Q: The target is a TIGR04563 family protein from Myxococcota: MAGTDKRKQSLYFPEEMLKEIQEEANRQDRSLSWVVQQAWKIARDRIKSFPAVNDVTGDERQDPREEGRS

The starting antibody Fv, numbered sequentially along each chain, is: VH: EVQLVESGGGLVQPGGSLRLSCAASEFTLSDYAMSWVRQAPGKGLEWVSVIYKGGNTLYADSVKGRFTISRDNSKNTLYLQMNSLRAEDTGVYYCARSLNSRFDYWGQGTLVTVSS VL: DIQMTQSPSSLSASVGDRVTITCQASQDIGAELNWYQQKPGKAPKLLIFDADDLQTGVPSRFSASGSGTDFTFTISSLQPEDIATYYCHQVYDPLTTFGQGTRLEIK

The two are predicted to dock like this:
């Protein structure tokens, strides 16, 4: 409350994904947060390359109805 | 209830060797990371070594090359082989169970005294 | 190595007092910090993990807060059985380290 450095957030995970994350945290003797942070570090460049709405470039088409699937 | 019981401490001269044991009950030792933590007389806690669930190990720089952590899953027992002992290795040695990097159960400790 | 500095090194307080101990990390460790209690002649006991989560069975008068480099541990109403040395413990680096300890005595 007083500080701006509190970085705790609640997240939903599908049950099997959470179980896998918990098992990996246990195997490496690490917190769940640490494992999720490593996963982001590994995936960040790929995730950042995902198209947003209207970022998708097909061939010559730029019709939003054809490109709205991202 | 979970119990950890250390043994094998004693008096040893500098350069000597000693093997500590930590018998675990009411849980399977190989399902957890296990650590040794020591405490010199009147001083704070110092982590020594860990063996992870998969068998990989890590050591504090102060003991690397001299100490070896291991376990015998058939006896549900953790070990610390201490070689080339120095006076600064004197202290109480605890084994601790690690759950996601927290030491949730500790043994009572065994005293190691390295003195000429 | 990540250095953990506790303050104060020792303190005396009366039963019923609010007691506060701080721990400062030499770098940002997120919330990867635990707190332990060690009574004289006994093994340490885990009180708090992940900076502010209370371990099962630990009385609610114990609490903690913080993230990054600055962490606080609080006993809301000191009891006679709380005579102990308290340690913070960073687990961000696998070469894990403890603070130097804070010895708490009852007046």
């Amino acid at each position: 409350m007083a500080g701006t450095d509190k970085r705790k957030q609640s997240l939903y995970f599908p049950e099997e994904m959470l179980k896998e994350i918990q098992e990996e945290a246990n195997r490496q003797d690490r917190s769940l947060s640490w494992v999720v942070q490593q996963a982001w570090k590994i995936a960040r460049d790929r995730i950042k390359s995902f198209p947003a709405v209207n970022d998708v470039t097909g061939d010559e088409r730029q019709d939003p109805r054809e490109e709205g699937r991202s | 209830e979970v119990q950890l019981v250390e043994s094998g401490g004693g008096l040893v001269q500098p350069g000597g060797s000693l093997r500590l044991s930590c018998a675990a009950s009411e849980f399977t030792l190989s399902d957890y990371a296990m650590s040794w933590v020591r405490q010199a007389p009147g001083k704070g806690l110092e982590w020594v070594s860990v063996i992870y669930k998969g068998g990989n190990t890590l050591y504090a720089d102060s003991v690397k090359g001299r100490f070896t952590i291991s376990r015998d899953n058939s006896k549900n027992t953790l070990y610390l082989q201490m070689n080339s002992l120095r006076a600064e290795d004197t202290g109480v040695y605890y084994c601790a169970r690690s759950l996601n990097s927290r030491f949730d159960y500790w043994g009572q400790g065994t005293l190691v005294t390295v003195s000429s | 190595d990540i250095q953990m500095t506790q303050s104060p090194s020792s303190l005396s307080a009366s039963v019923g007092d609010r007691v506060t101990i701080t721990c400062q990390a030499s770098q940002d460790i997120g919330a990867e910090l635990n707190w332990y209690q060690q009574k004289p002649g006994k093994a340490p006991k885990l009180l708090i993990f992940d900076a502010d989560d209370l371990q099962t069975g630990v009385p609610s008068r114990f609490s903690a807060s913080g993230s990054g480099t600055d962490f606080t541990f609080t006993i809301s109403s000191l009891q006679p059985e709380d005579i102990a040395t308290y340690y913070c413990h960073q687990v961000y680096d696998p070469l894990t380290t403890f603070g130097q300890g804070t010895r708490l005595e009852i007046k």

A: All structures and binding changes here come from a model's predictions, not from measurement.

Q: The first variant combines light Gly30Ser and Asp93Asn. Gly30, in CDR-L1, grazes target Arg7, and Asp93, in CDR-L3, grazes target Arg30. Is the pair predicted to favour binding or disfavour it?

A: Favour it, and this becomes the parent sequence. Ser30 brushes target Arg7 and Gln37, while Asn93 makes no lasting contact. Such faint contacts explain little, and neither substitution can be credited alone.

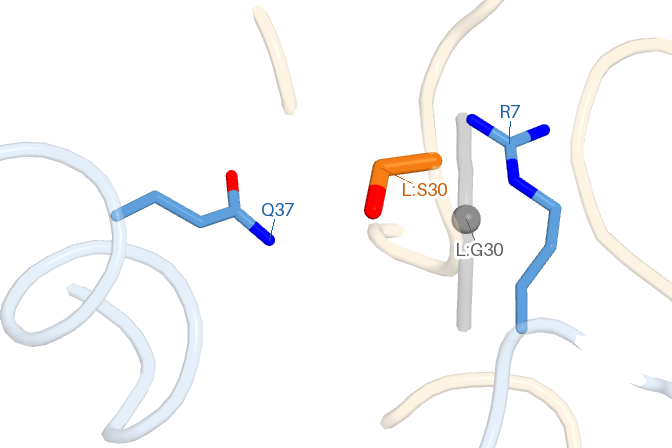
Light Gly30Ser near target Arg7 and Gln37, with the old side chain gray, the new one orange and target residues blue. Throughout, dashed lines are the polar contacts of just the one model drawn; the text follows the consensus of the predictions, so the two can differ.

Q: Heavy Ser101, in CDR-H3, hydrogen-bonds to target Asp29 through both backbone and side chain. Is Ser101Ala expected to engage the target more strongly?

A: No, about as strongly, so the parent sequence stays. Alanine keeps a backbone bond to Asp29, suggesting the hydroxyl is dispensable.

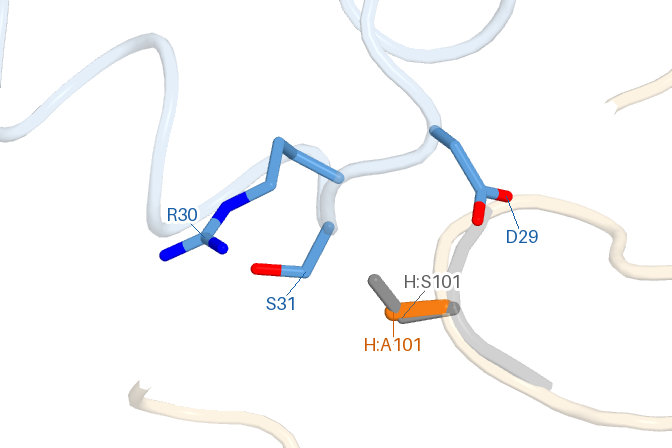
Heavy Ser101Ala with target Asp29, Arg30 and Ser31.

Q: Light Glu32 hydrogen-bonds to target Ser31, and the backbone of light Tyr92 to target Arg30. Is a Glu32Phe, Tyr92Trp variant worth synthesizing for tighter binding?

A: Likely so, by prediction, and both are carried forward. The binder shifts, losing light-chain salt bridges to target Arg7 and Lys8. Phe32 lies against target Trp34 and Gln37. Trp92 covers those plus Gln38 and Lys41, and its backbone bonds to Trp34 and Gln38. Burying this helical face under aromatic rings probably outweighs the lost salt bridges.

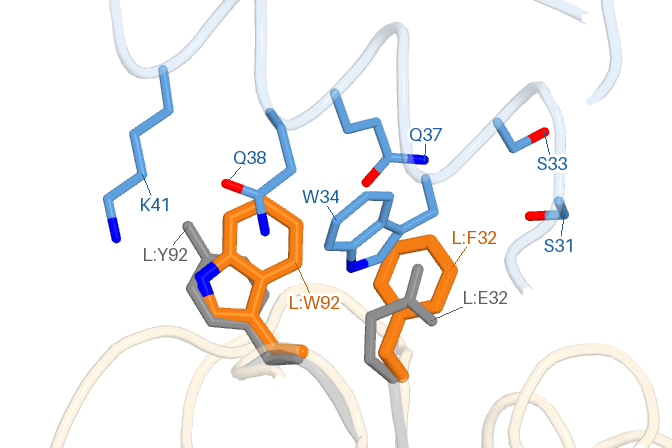
Light Glu32Phe and Tyr92Trp, with the old binder laid onto the new pose, beside target Ser31, Ser33, Trp34, Gln37, Gln38 and Lys41.

Q: In this pose, heavy Ser101 hydrogen-bonds to target Asp29 and Arg30 and rests against the latter. What predicted consequence does Ser101Ala have now?

A: Binding becomes stronger, and Ala101 joins the parent sequence. It keeps the backbone bonds to Asp29 and the packing on Arg30, though heavy Lys53 leaves target Asn26. The contacts don't explain the gain, but a substitution's effect evidently can depend on its surroundings.

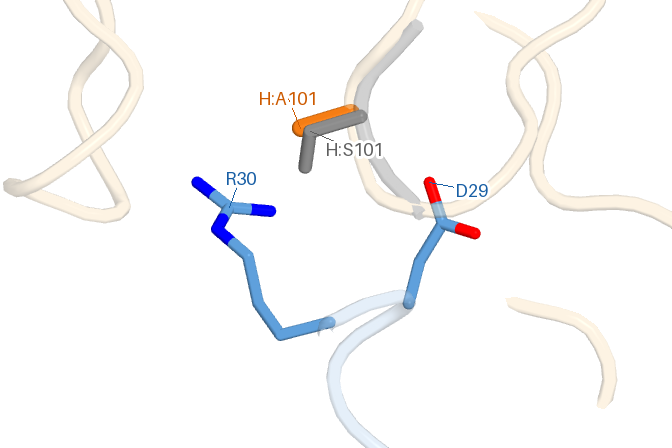
Heavy Ser101Ala with target Asp29 and Arg30.

Q: Heavy Ser98 hydrogen-bonds to target Asp29, and light Trp92 covers the target helix. Do heavy Ser98Gly and light Trp92Glu favour modelled binding?

A: They strongly disfavour it and are dropped. Gly98 loses the bond. Glu92 gains a hydrogen bond to target Gln38 and a salt bridge to Lys41, but gives up the ring's packing. Exposed polar contacts may be poor compensation, though either substitution could contribute.

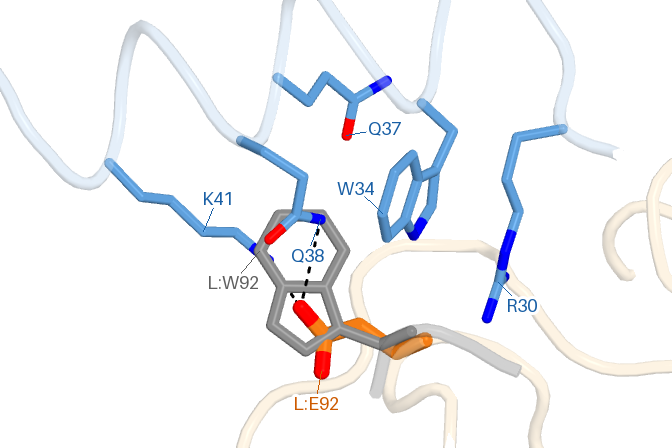
Light Trp92Glu with target Arg30, Trp34, Gln37, Gln38 and Lys41.

Q: Heavy Asn100 lies against target Arg30, its backbone bonded to Asp29. Will Asn100Gln, with light Trp92Ile on the helix, give stronger predicted engagement?

A: No, weaker, so neither is kept. Gln100 preserves those contacts and adds target Ser31, although heavy Ala101 slips off Arg30. Ile92 holds only the backbone bond to target Trp34, suggesting it is too small to cover the helix.

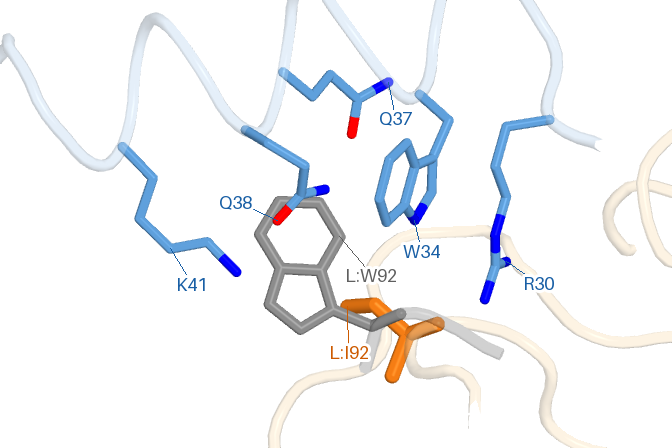
Light Trp92Ile with target Arg30, Trp34, Gln37, Gln38 and Lys41.

Q: Light Asn93 only skims target Arg30. Is the reversion Asn93Asp worth making?

A: Probably not; predicted binding looks unchanged, and Asn93 stays. Asp93 bonds to Arg30 through its backbone, so the charge appears to add little.

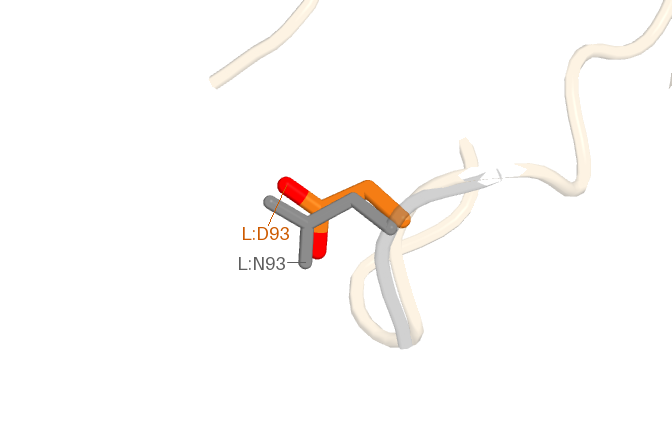
Light Asn93Asp, with no target residue close enough to be drawn.

Q: Heavy Leu99, in CDR-H3, just reaches target Asp29. What is Leu99Ile expected to do to binding?

A: Essentially nothing, so Leu99 remains. Isoleucine is equally peripheral, which probably makes its different branching unimportant.

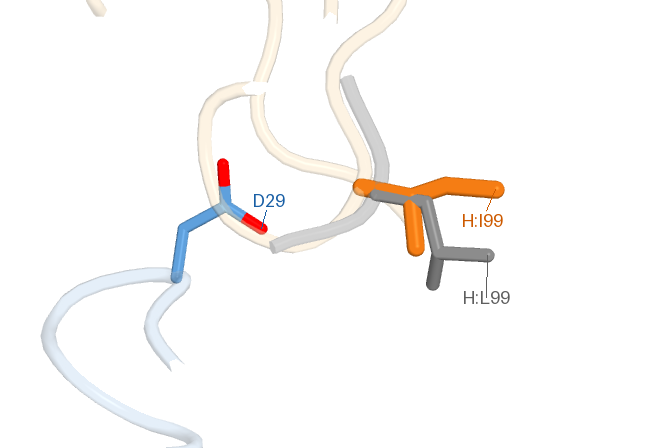
Heavy Leu99Ile with target Asp29.

Q: Heavy Ala101 bonds to target Asp29 through its backbone, and light Trp92 spans the helix. Do heavy Ala101Pro and light Trp92Phe favour computed binding?

A: They disfavour it greatly and are discarded. Proline has no backbone NH to donate, and the Asp29 bonds vanish. Phe92 keeps only the backbone bond to target Trp34, and light Asp52 ends up near the like-charged target Asp5. Any of these could hurt.

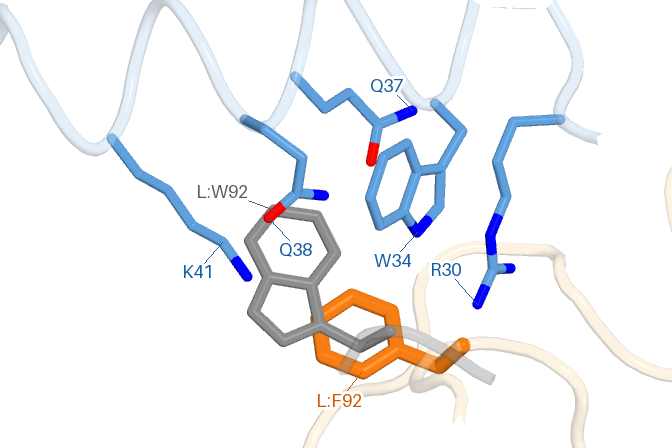
Light Trp92Phe with target Arg30, Trp34, Gln37, Gln38 and Lys41.

Q: What about light Trp92Tyr on the helix, with Asn93Asp at the edge of target Arg30? Is stronger engagement predicted?

A: No, much weaker, and the parent sequence stands. Tyr92 hydrogen-bonds to target Lys41 but loses the broad packing, while Asp93 still only grazes Arg30. Since Asn93Asp alone is neutral, losing tryptophan's larger ring system is the likely cause.

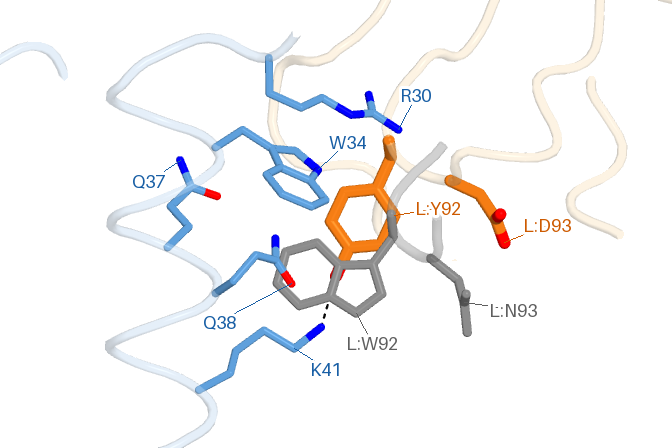
Light Trp92Tyr and Asn93Asp with target Arg30, Trp34, Gln37, Gln38 and Lys41.

Q: Heavy Tyr52, in CDR-H2, rests on target Gln28 and Asp29, and light Val91's backbone bonds to target Arg30. Is a heavy Tyr52Val, light Val91Phe variant worth synthesizing?

A: Probably not, as modelled binding is similar; neither is retained. Val52 meets target Arg27 instead. Phe91 adds packing on Arg30 and a backbone bond to target Trp34, but light Trp92 stops packing against Trp34. Gains and losses may cancel.

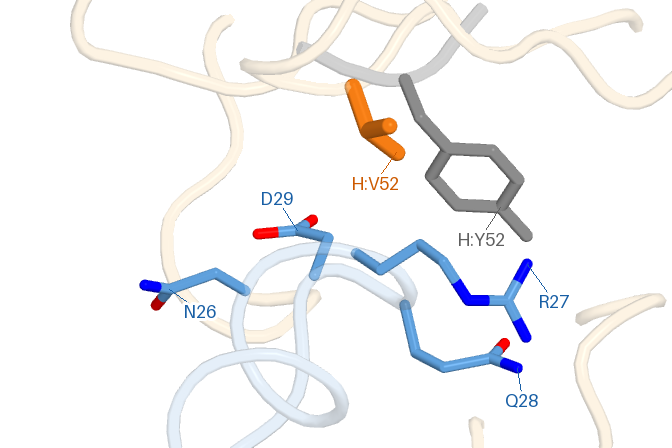
Heavy Tyr52Val with target Asn26, Arg27, Gln28 and Asp29.

Q: Light Phe32 sits against target Trp34 and Gln37, and light Val91 holds its backbone bond to target Arg30. What follows from Phe32Tyr with Val91Ile?

A: No real change in predicted binding, so the parent sequence is kept. Tyr32 preserves the packing and adds hydrogen bonds to Gln37 and the Trp34 backbone, while Ile91 keeps the Arg30 bond. The ring seems to matter more than the added hydroxyl.

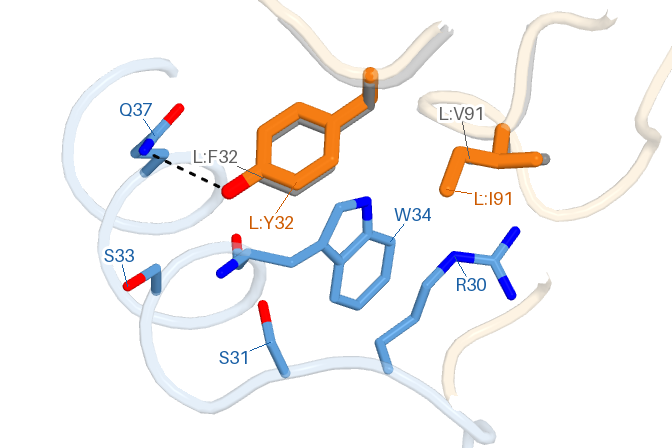
Light Phe32Tyr and Val91Ile with target Arg30, Ser31, Ser33, Trp34 and Gln37.

Q: Light Asp28, in CDR-L1, makes a backbone bond to target Lys41, which light Trp92 also touches. Do Asp28Tyr and Trp92Phe favour predicted binding?

A: They disfavour it sharply and are set aside. Tyr28 finds no stable contact, and Phe92 again fails to cover the helix. That fits the other Trp92 replacements, though the lost Lys41 bond may contribute.

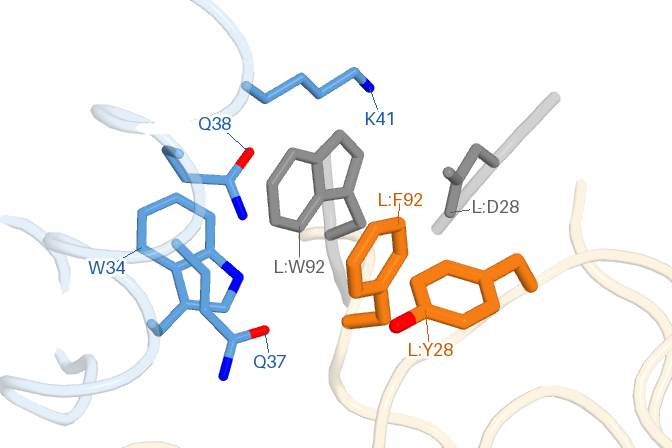
Light Trp92Phe and Asp28Tyr with target Trp34, Gln37, Gln38 and Lys41.

Q: Heavy Tyr52 contacts target Gln28 and Asp29, and light Phe32 contacts target Trp34 and Gln37. Should heavy Tyr52Ile with light Phe32Leu engage more strongly in the model?

A: No, far less strongly, so both are left behind. Ile52 keeps only Gln28, and Leu32 only Trp34. Light Trp92 also loses its packing on Trp34, and light Asp52 its salt bridge to target Arg7. Because the variant with heavy Val52 is tolerated, I suspect the missing ring at light 32.

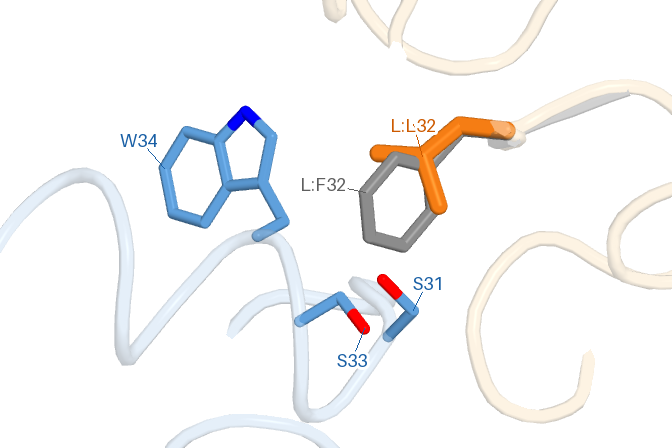
Light Phe32Leu, with the old binder laid onto the new pose, beside target Ser31, Ser33 and Trp34.

Q: Heavy Ser98 bonds to target Asp29, and light Asp52, in CDR-L2, pairs with target Arg7. Is heavy Ser98Gly with light Asp52His worth making?

A: Probably not; computed binding barely moves, and the parent sequence stays. Gly98 loses its bond, while His52 trades the salt bridge for a hydrogen bond and packing on Arg7. Neither original contact seems essential, which points to Trp92Glu in the earlier Ser98Gly pairing.

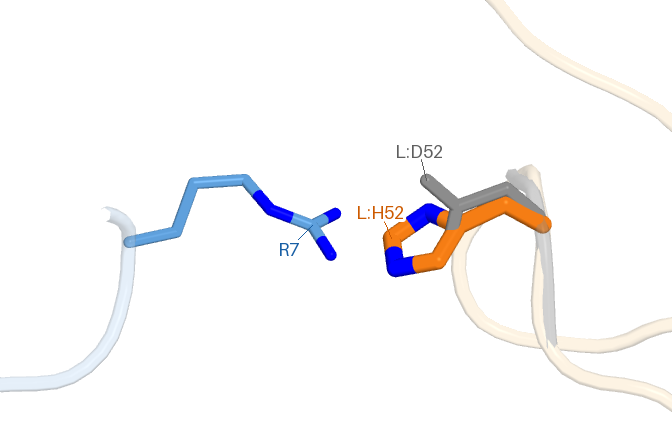
Light Asp52His with target Arg7.

Q: What predicted consequence does heavy Tyr52Lys have, replacing the ring over target Gln28 and Asp29?

A: None to speak of, so Tyr52 remains. Lys52 lies along Gln28 and hydrogen-bonds to its side chain and backbone, apparently an even exchange for the ring.

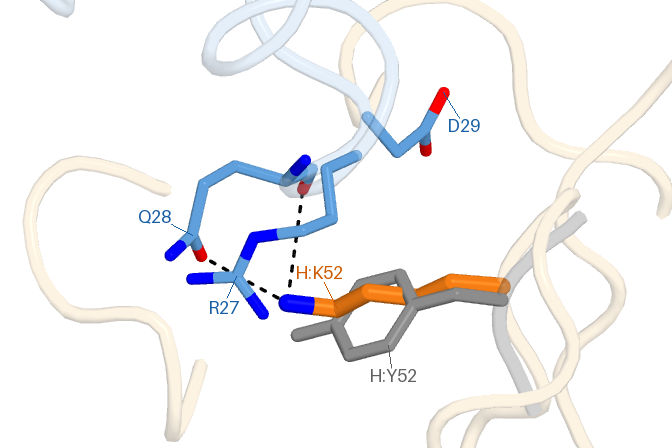
Heavy Tyr52Lys with target Arg27, Gln28 and Asp29.

Q: Which design is best overall?

A: The one with heavy Ser101Ala and light Gly30Ser, Glu32Phe, Tyr92Trp and Asp93Asn. It is predicted to bind far better than the start, with moderate confidence in its interface: VH: EVQLVESGGGLVQPGGSLRLSCAASEFTLSDYAMSWVRQAPGKGLEWVSVIYKGGNTLYADSVKGRFTISRDNSKNTLYLQMNSLRAEDTGVYYCARSLNARFDYWGQGTLVTVSS VL: DIQMTQSPSSLSASVGDRVTITCQASQDISAFLNWYQQKPGKAPKLLIFDADDLQTGVPSRFSASGSGTDFTFTISSLQPEDIATYYCHQVWNPLTTFGQGTRLEIK

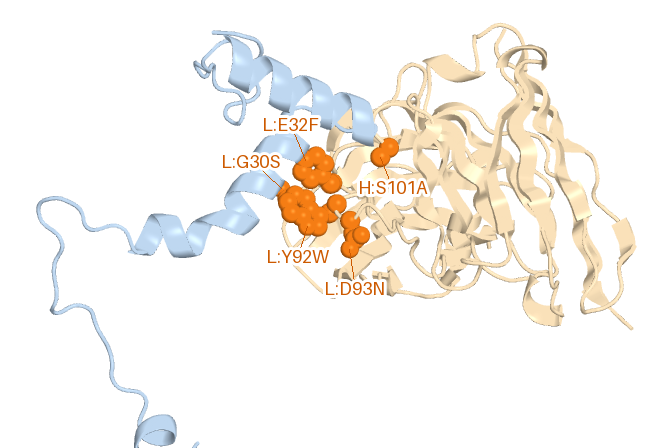
The final complex, with the target pale blue, the binder pale orange and side chains that differ from the start as orange spheres.

Q: What does this target want from a binder?

A: The predictions favour aromatic cover for the target helix at Trp34, Gln37, Gln38 and Lys41: tryptophan at light 92, and phenylalanine or tyrosine at light 32. The target's Asp29–Arg30 loop is held largely by backbone bonds from heavy 100 and 101 and light 91, with a small alanine preferred at heavy 101. Heavy 52, 98 and 99 and light 52, 91 and 93 appear more forgiving, and extra polar contacts bring little.

The predictions argue against replacing light Trp92, even with another aromatic. Leucine at light 32 and proline at heavy 101 also look best avoided, although each appears only alongside another substitution.